Three kinds of chemistry meet at this site: a strand whose backbone offers hydrogen bonds, oily side chains that need covering, and a polar rim whose groups must find partners if they give up water. The target is a TIR domain-containing protein from grapevine, Vitis vinifera, and the binder is a 65-residue minibinder. Every structure and binding effect here is computed, and none is measured.

Target sequence: MDDQLRRGQEISPALVKAIEESRFSVIVFSKNYASSTWCLEELVKIIDCTMAMGHAALPVFYNMDPSHVRKQTGSFAQAFAKHEEVYKEQMEKVIKWRVALTEAANISGWDSRARHGVTMPRYPWTDGPEYITQCPI

Starting binder: MLLLTMLKQDIPDALKIIKEVARKVGSKFDEKPITIYPDPDGGLIVVARIPVPENFTEKDFYKLQ

Computed backbone of the complex, before any changes:
Amino acid sequence: MDDQLRRGQEISPALVKAIEESRFSVIVFSKNYASSTWCLEELVKIIDCTMAMGHAALPVFYNMDPSHVRKQTGSFAQAFAKHEEVYKEQMEKVIKWRVALTEAANISGWDSRARHGVTMPRYPWTDGPEYITQCPI
Amino acid sequence: MLLLTMLKQDIPDALKIIKEVARKVGSKFDEKPITIYPDPDGGLIVVARIPVPENFTEKDFYKLQ
Repeated sequence: MDDQLRRGQEISPALVKAIEESRFSVIVFSKNYASSTWCLEELVKIIDCTMAMGHAALPVFYNMDPSHVRKQTGSFAQAFAKHEEVYKEQMEKVIKWRVALTEAANISGWDSRARHGVTMPRYPWTDGPEYITQCPI
Repeated sequence: MLLLTMLKQDIPDALKIIKEVARKVGSKFDEKPITIYPDPDGGLIVVARIPVPENFTEKDFYKLQ
């Protein structure tokens, strides 16, 4: 039994409960998102709830190409190189993080049901429009 | 409830994003629903729990894009 909670490996129970209670989740992906293991664990739980509870999720891409999330390239490639070294004895966890990122990016329209090759334009945040309101998918 | 989550250090104006999402969903935003979770990797995860109107649907949700 592993009761010494591995700080940095499990998200807060309060956050888990908040995710389970939220029929709608908006995830803002950003350059360093994948360097945070709690962000990745949060994402896994959000995706699980879409499948287990019929919750809805919407990715928002803040100053980044959605393909970086879908394929774990760019800054995400560096993050996962580190994770694969740090968590080499728990590679199943790293694989779950990658799968969750790809599944979240597919919500934004790279699957066979959706928009072909169209990425949402980014707008400068400091010039007024908020990225969430300016990310029409 | 709508959950909005982001990495604080990448998004300096997180509060502006939260307020705009609340406005778009027709919510009376109350600052109490914002929680910050310190990631042991040094990140700060900002999570906002935004009440949605009773008639808010999945169709309305995907229009936020």

At the outset, the binder's first strand pairs with the target's strand from Phe24 to Val28. The binder's other strands face helical target residues such as Leu15 and Trp38, and its second helix lies against the target's Ala56 to Leu58. Each candidate is compared with the template, the best design so far.

Problem: Is binding gained or reduced with M6L, V47L and R49E?

Solution: Reduced, by prediction, so the template stands. The binder's Leu6 still touches the target's Val28, but Leu47 only grazes Leu15, which valine packed against. Glu49 loses arginine's salt bridge to the target's Glu21, and the pose shifts, costing a backbone hydrogen bond between the paired strands. Charge repulsion is a plausible cause, though no replacement is tested alone.

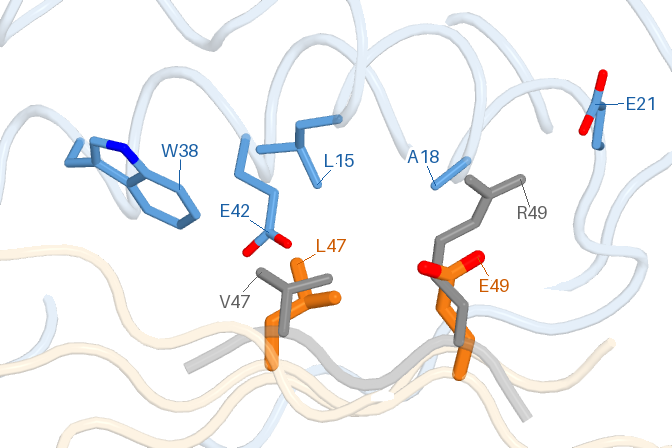
V47L and R49E near the target's Leu15, Ala18 and Glu21, with old side chains gray, new ones orange and target residues blue. Only one of the repeated predictions is pictured each time, with dashes for its possible hydrogen bonds; some don't hold up in repeat predictions, and the text doesn't count them.

Problem: Does G43Y hurt the binder's binding?

Solution: No, it is predicted to help, and this candidate becomes the template. Glycine, lacking a side chain, makes no steady contact, whereas tyrosine rests against the target's Ser35 and Ser36. The newly covered surface apparently outweighs a lost hydrogen bond from the binder's Asp41 to the target's Thr37.

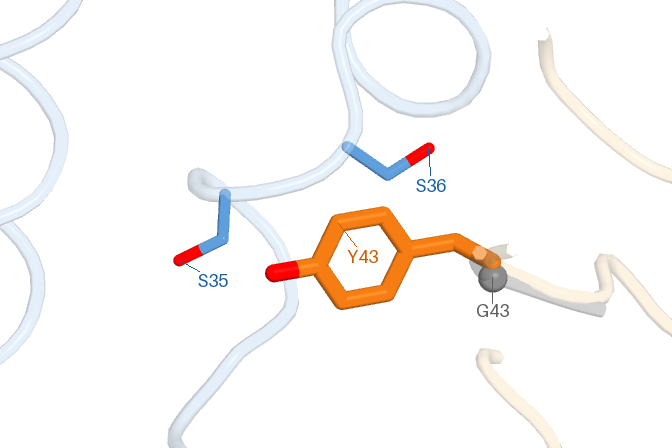
G43Y beside the target's Ser35 and Ser36.

Problem: Would you keep or drop the candidate with D10Q, Y43F and F56W?

Solution: Drop it; predicted binding suffers. The binder's Asp10 hydrogen-bonds to the target's Ser30 and Asn32 and to the backbone of that loop, while the longer, neutral glutamine merely touches Asn32. Both aromatic replacements keep their partners, so suspicion falls on D10Q, without proof.

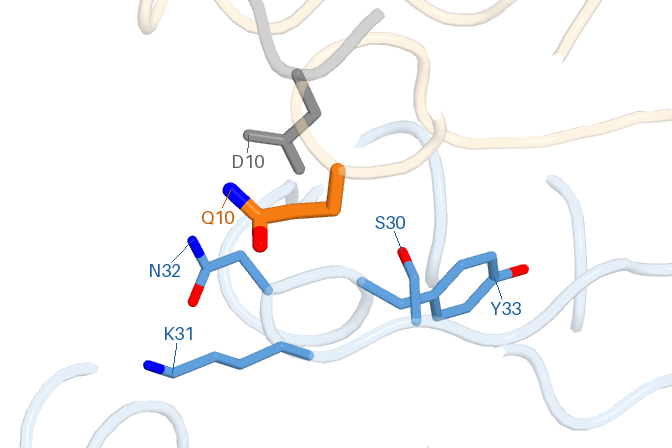
D10Q at the target's loop of Ser30, Lys31 and Asn32.

Problem: What's the binding verdict on L3Y, Y37E and F61W?

Solution: Indifferent: no real change is predicted, and the template stays. The binder's Tyr3 reaches further than leucine and hydrogen-bonds to the target's Glu42. However, Glu37 gives up the target's Ser12 and Trp38, and Trp61 gives up Phe24, Ala56 and Ala57. Gains and losses may cancel in the shifted pose.

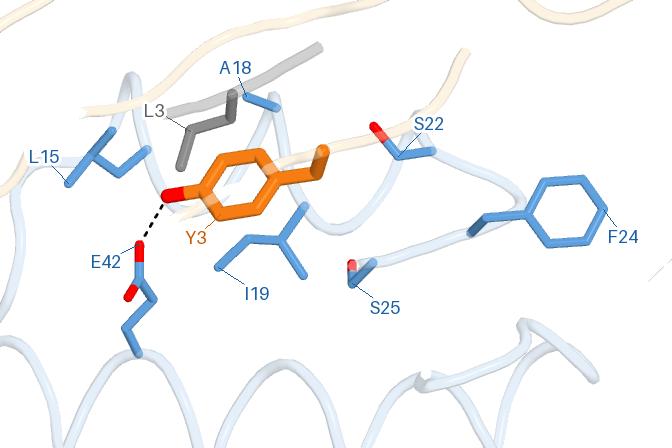
L3Y among the target's Leu15, Ala18, Ile19 and Glu42.

Problem: Should we expect P12W to leave binding intact, or change it?

Solution: Change it, and much for the worse in the prediction; we discard it. The binder's Pro12 only brushes the target's Tyr62, and tryptophan finds no steady partner. Yet the pose moves, and the binder's Asp10 loses its hydrogen bonds to the backbone of the target's Lys31 and Asn32. Proline's rigid ring probably shapes the loop that positions Asp10.

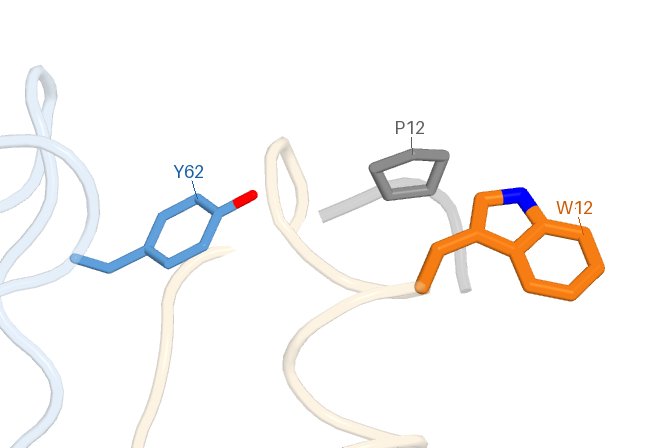
P12W near the target's Tyr62.

Problem: Is binding gained or reduced with L4V and F61L?

Solution: Gained, as modelled, and both enter the template. The binder's Val4 touches the target's Val26 as leucine did. Leu61 lets go of Val26 but holds the target's Phe24, Ala56, Ala57 and Leu58, and the binder's Val52 now meets Phe24. Valine suits strands, and smaller side chains may nest better here, but we cannot divide the credit.

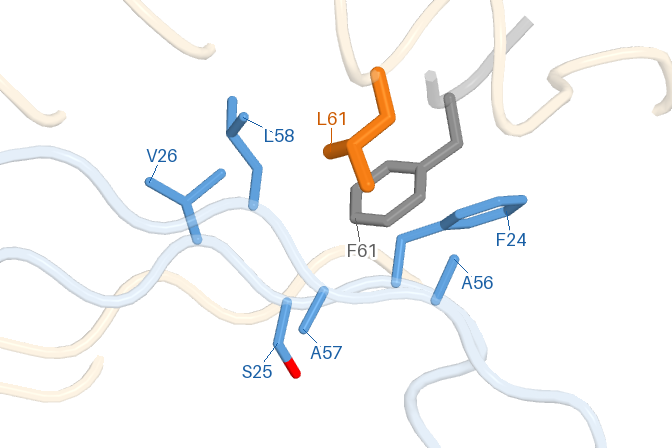
F61L against the target's Phe24 and Ala56 to Leu58.

Problem: Does E54Y hurt the binder's binding?

Solution: No, computed binding is essentially unchanged, and the template keeps Glu54. Glutamate in this binder loop has no steady partner, and tyrosine only skims the target's Arg23, presumably burying too little to matter.

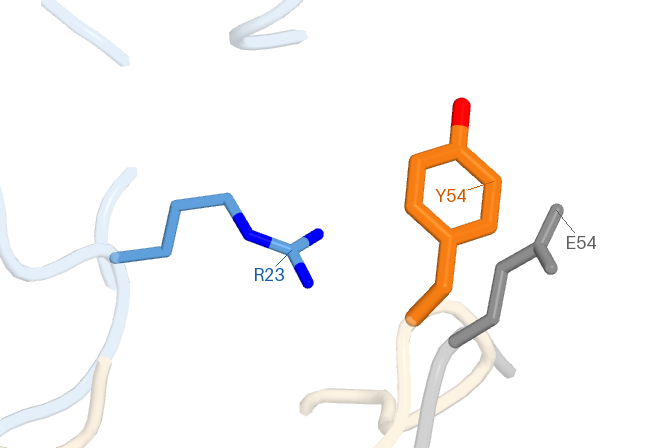
E54Y near the target's Arg23.

Problem: Would you keep the E20R candidate or drop it?

Solution: Either way; predicted binding doesn't shift, so the template stays. Glutamate in the binder's first helix makes no lasting contact, and arginine here just reaches the target's Ile137.

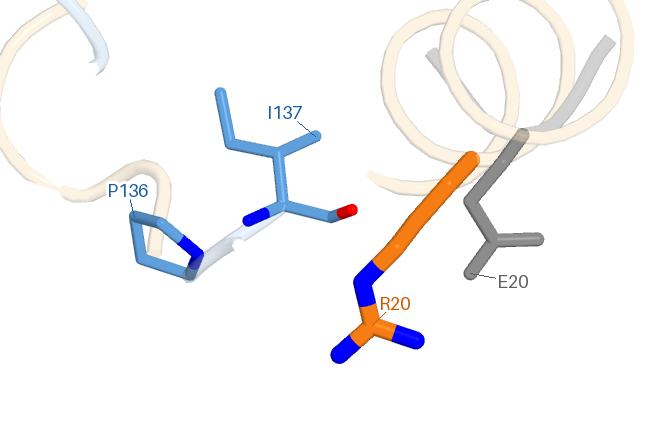
E20R near the target's Pro136 and Ile137.

Problem: What's the binding verdict on K59R?

Solution: Indifferent, according to the prediction, and Lys59 remains. One positive side chain replaces another on the binder's second helix, and neither settles against the target.

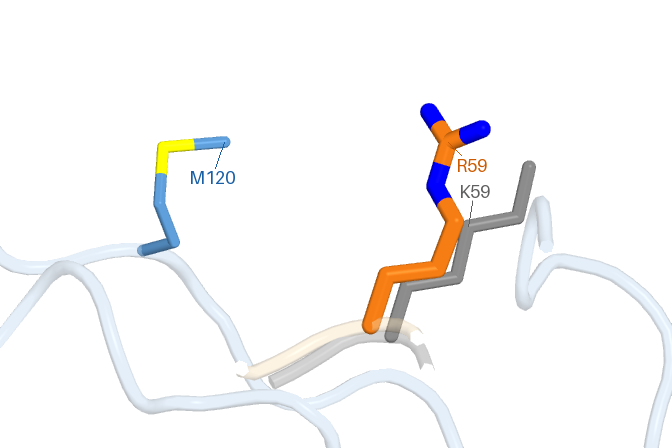
K59R with the target's Met120.

Problem: Should we expect P40W to leave binding intact, or change it?

Solution: Expect a change for the worse, so the template retains Pro40. Tryptophan keeps proline's contacts with the target's Gly8 and Trp38 and adds Glu10 and Thr37, while the binder's Tyr37 slips off the target's Ser12. The contacts don't readily explain the loss; perhaps this binder loop needs proline's stiffness.

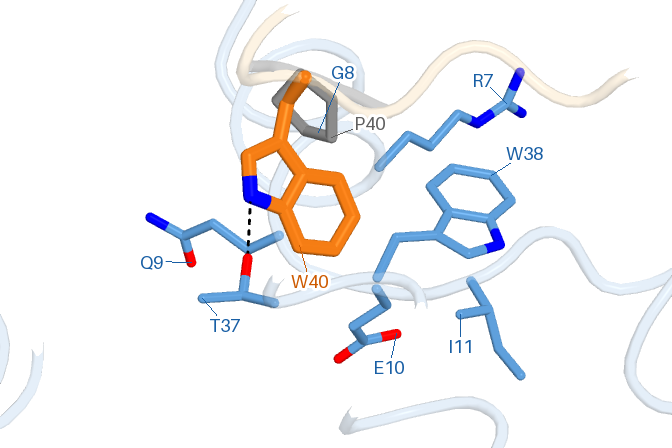
P40W near the target's Gly8, Glu10, Thr37 and Trp38.

Problem: Is binding gained or reduced with P38F and K59Y?

Solution: Neither; the prediction holds level, and neither is adopted. The binder's Phe38 grazes the target's Trp38 just as proline did, and Tyr59 is as unengaged as lysine. These rings seem to find little to cover.

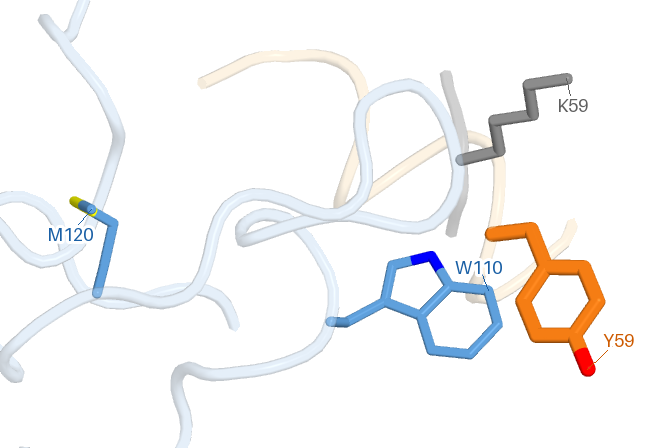
K59Y with the target's Trp110 and Met120.

Problem: Do P12L, K59D and Y62F hurt the binder's binding?

Solution: Yes, modelled binding weakens, and the template stands. The binder's Phe62 keeps tyrosine's contacts with the target's Leu58 and Ile107, while Leu12 and Asp59 have no steady partners. The binder's Asp10 again loses hydrogen bonds, now to the target's Ser30 and the Lys31 backbone. The echo of P12W points toward the missing proline, though the other replacements may contribute.

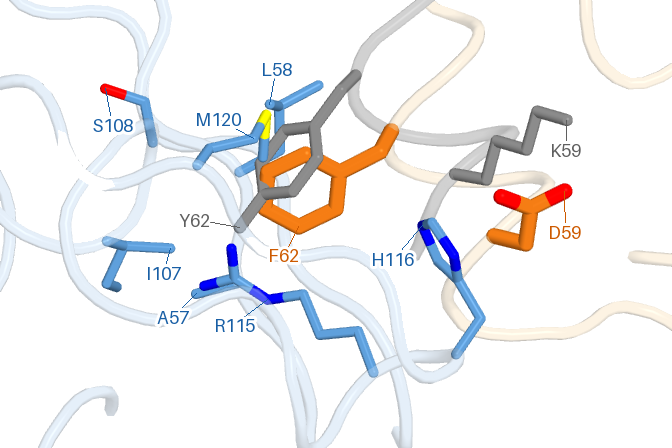
Y62F and K59D with the target's Leu58, Ile107 and Met120.

Problem: Would you keep the L2I candidate or drop it?

Solution: Either way; computed binding holds steady, and Leu2 stays. Both isomers lie against the target's Phe24 and Val26, which suggests that oily bulk matters more here than branching.

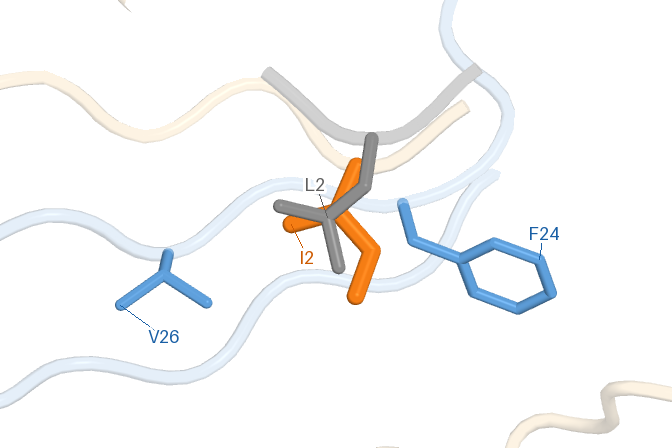
L2I against the target's Phe24 and Val26.

Problem: What's the binding verdict on E20R, P33I and D39L?

Solution: Favorable: stronger predicted binding, and all three join the template. The binder's Arg20 now packs against the target's Ile137 and hydrogen-bonds to its backbone, while Ile33, like proline, has no steady contact. Leu39 offers the target's Trp38 an oily neighbor in place of a charge, and the binder's Asp41 takes over the hydrogen bond that Asp39 made to the target's Ser36. Since E20R alone was neutral, the gain probably needs at least one of its companions.

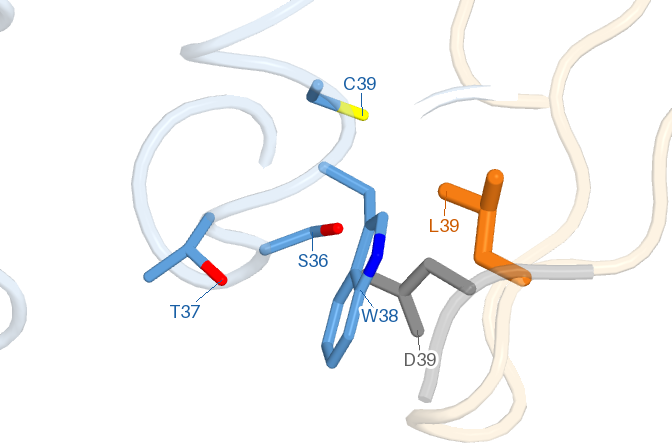
D39L beside the target's Ser36 and Trp38.

Problem: Should we expect L61D to leave binding intact, or change it?

Solution: Change it, for the worse by computation, so Leu61 stays. The binder's leucine covers the target's Phe24, Ala56, Ala57 and Leu58, and aspartate holds none of them. A short, charged side chain likely prefers water to this greasy patch.

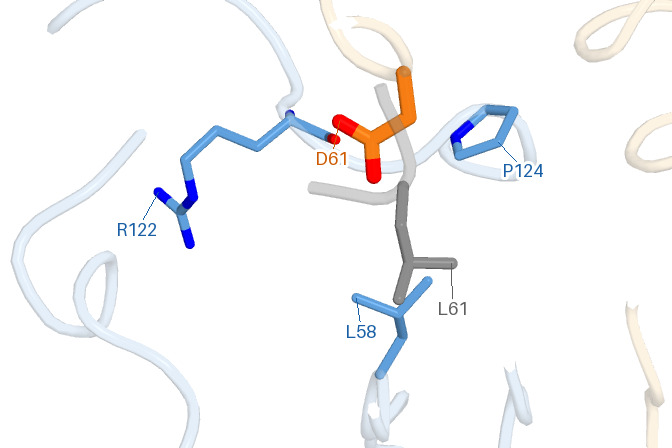
L61D with the target's Leu58, Arg122 and Pro124, the old binder laid onto the new pose.

Problem: Is binding gained or reduced with V4N, K24I and Q65N?

Solution: Sharply reduced in the prediction, and the template is retained. No reliable arrangement of the complex emerges, so new contacts cannot be read. In the template, the binder's Val4 sits on the target's Val26, Lys24 brushes Pro136 and Ile137, and Gln65 touches Leu58. A polar asparagine in the oily strand pairing is a reasonable suspect, but only that.

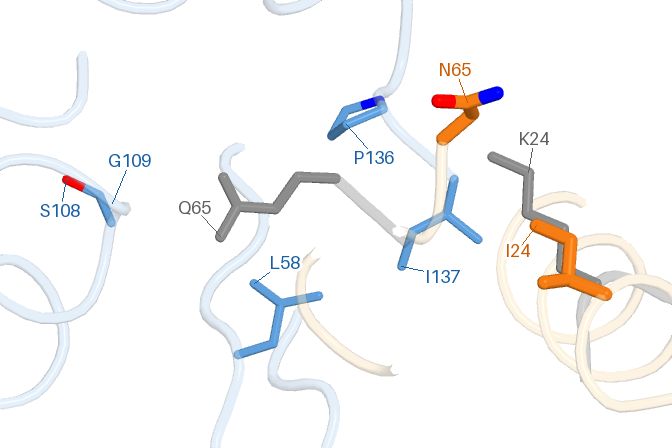
Q65N and K24I near the target's Leu58, Pro136 and Ile137, the candidate laid onto the earlier design's pose.

Problem: Do L7V and I17L hurt the binder's binding?

Solution: No, predicted binding is about the same, and the template stands. The binder's residue 7 trades the target's Asn32 for Tyr33, and residue 17 trades the target's Tyr62 for Val28 and Ile137. These look like even exchanges.

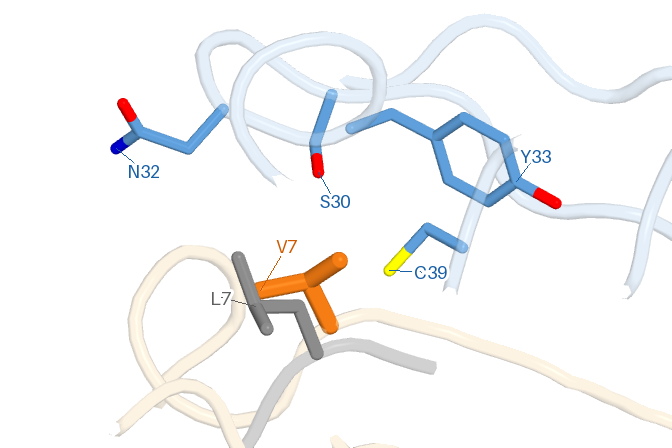
L7V near the target's Asn32 and Tyr33.

The best design overall carries L4V, E20R, P33I, D39L, G43Y and F61L. It is predicted to bind far better than the starting binder, with a confidently modelled interface.

Final binder: MLLVTMLKQDIPDALKIIKRVARKVGSKFDEKIITIYPLPDGYLIVVARIPVPENFTEKDLYKLQ

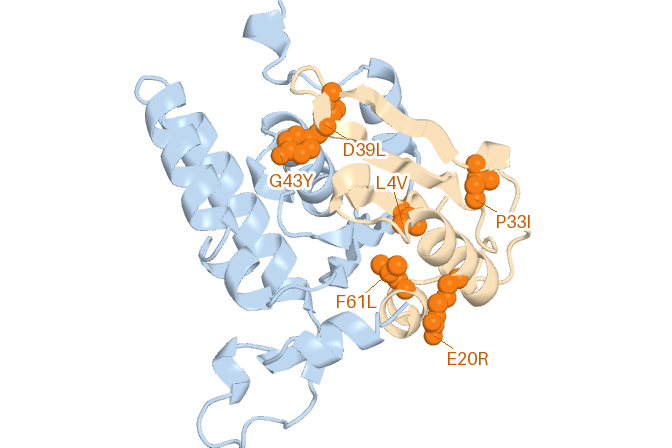
The whole final complex, with the target pale blue, the binder pale orange and side chains that differ from the start as orange spheres.

What, then, does this target want? The predictions favor a binder strand that pairs with the target's Phe24 to Val28, with oily side chains at binder positions 2 and 4. They favor leucine at binder position 61 on the patch around the target's Leu58, and tyrosine at 43 over the target's Ser35 and Ser36. At the polar rim, they favor the binder's Asp10 bonded to the target's Ser30 to Asn32, with Pro12 apparently holding it in place. With less certainty, they support the binder's Arg49 opposite the target's Glu21, Leu39 on Trp38 and Arg20 at Ile137.

The predictions argue against a negative charge at binder position 61, replacing Pro12, and tryptophan in place of Pro40. More tentatively, they disfavor a polar residue at 4 or an acid at 49. Added bulk at binder positions 38, 54 and 59, which scarcely reach the target, brings no predicted benefit.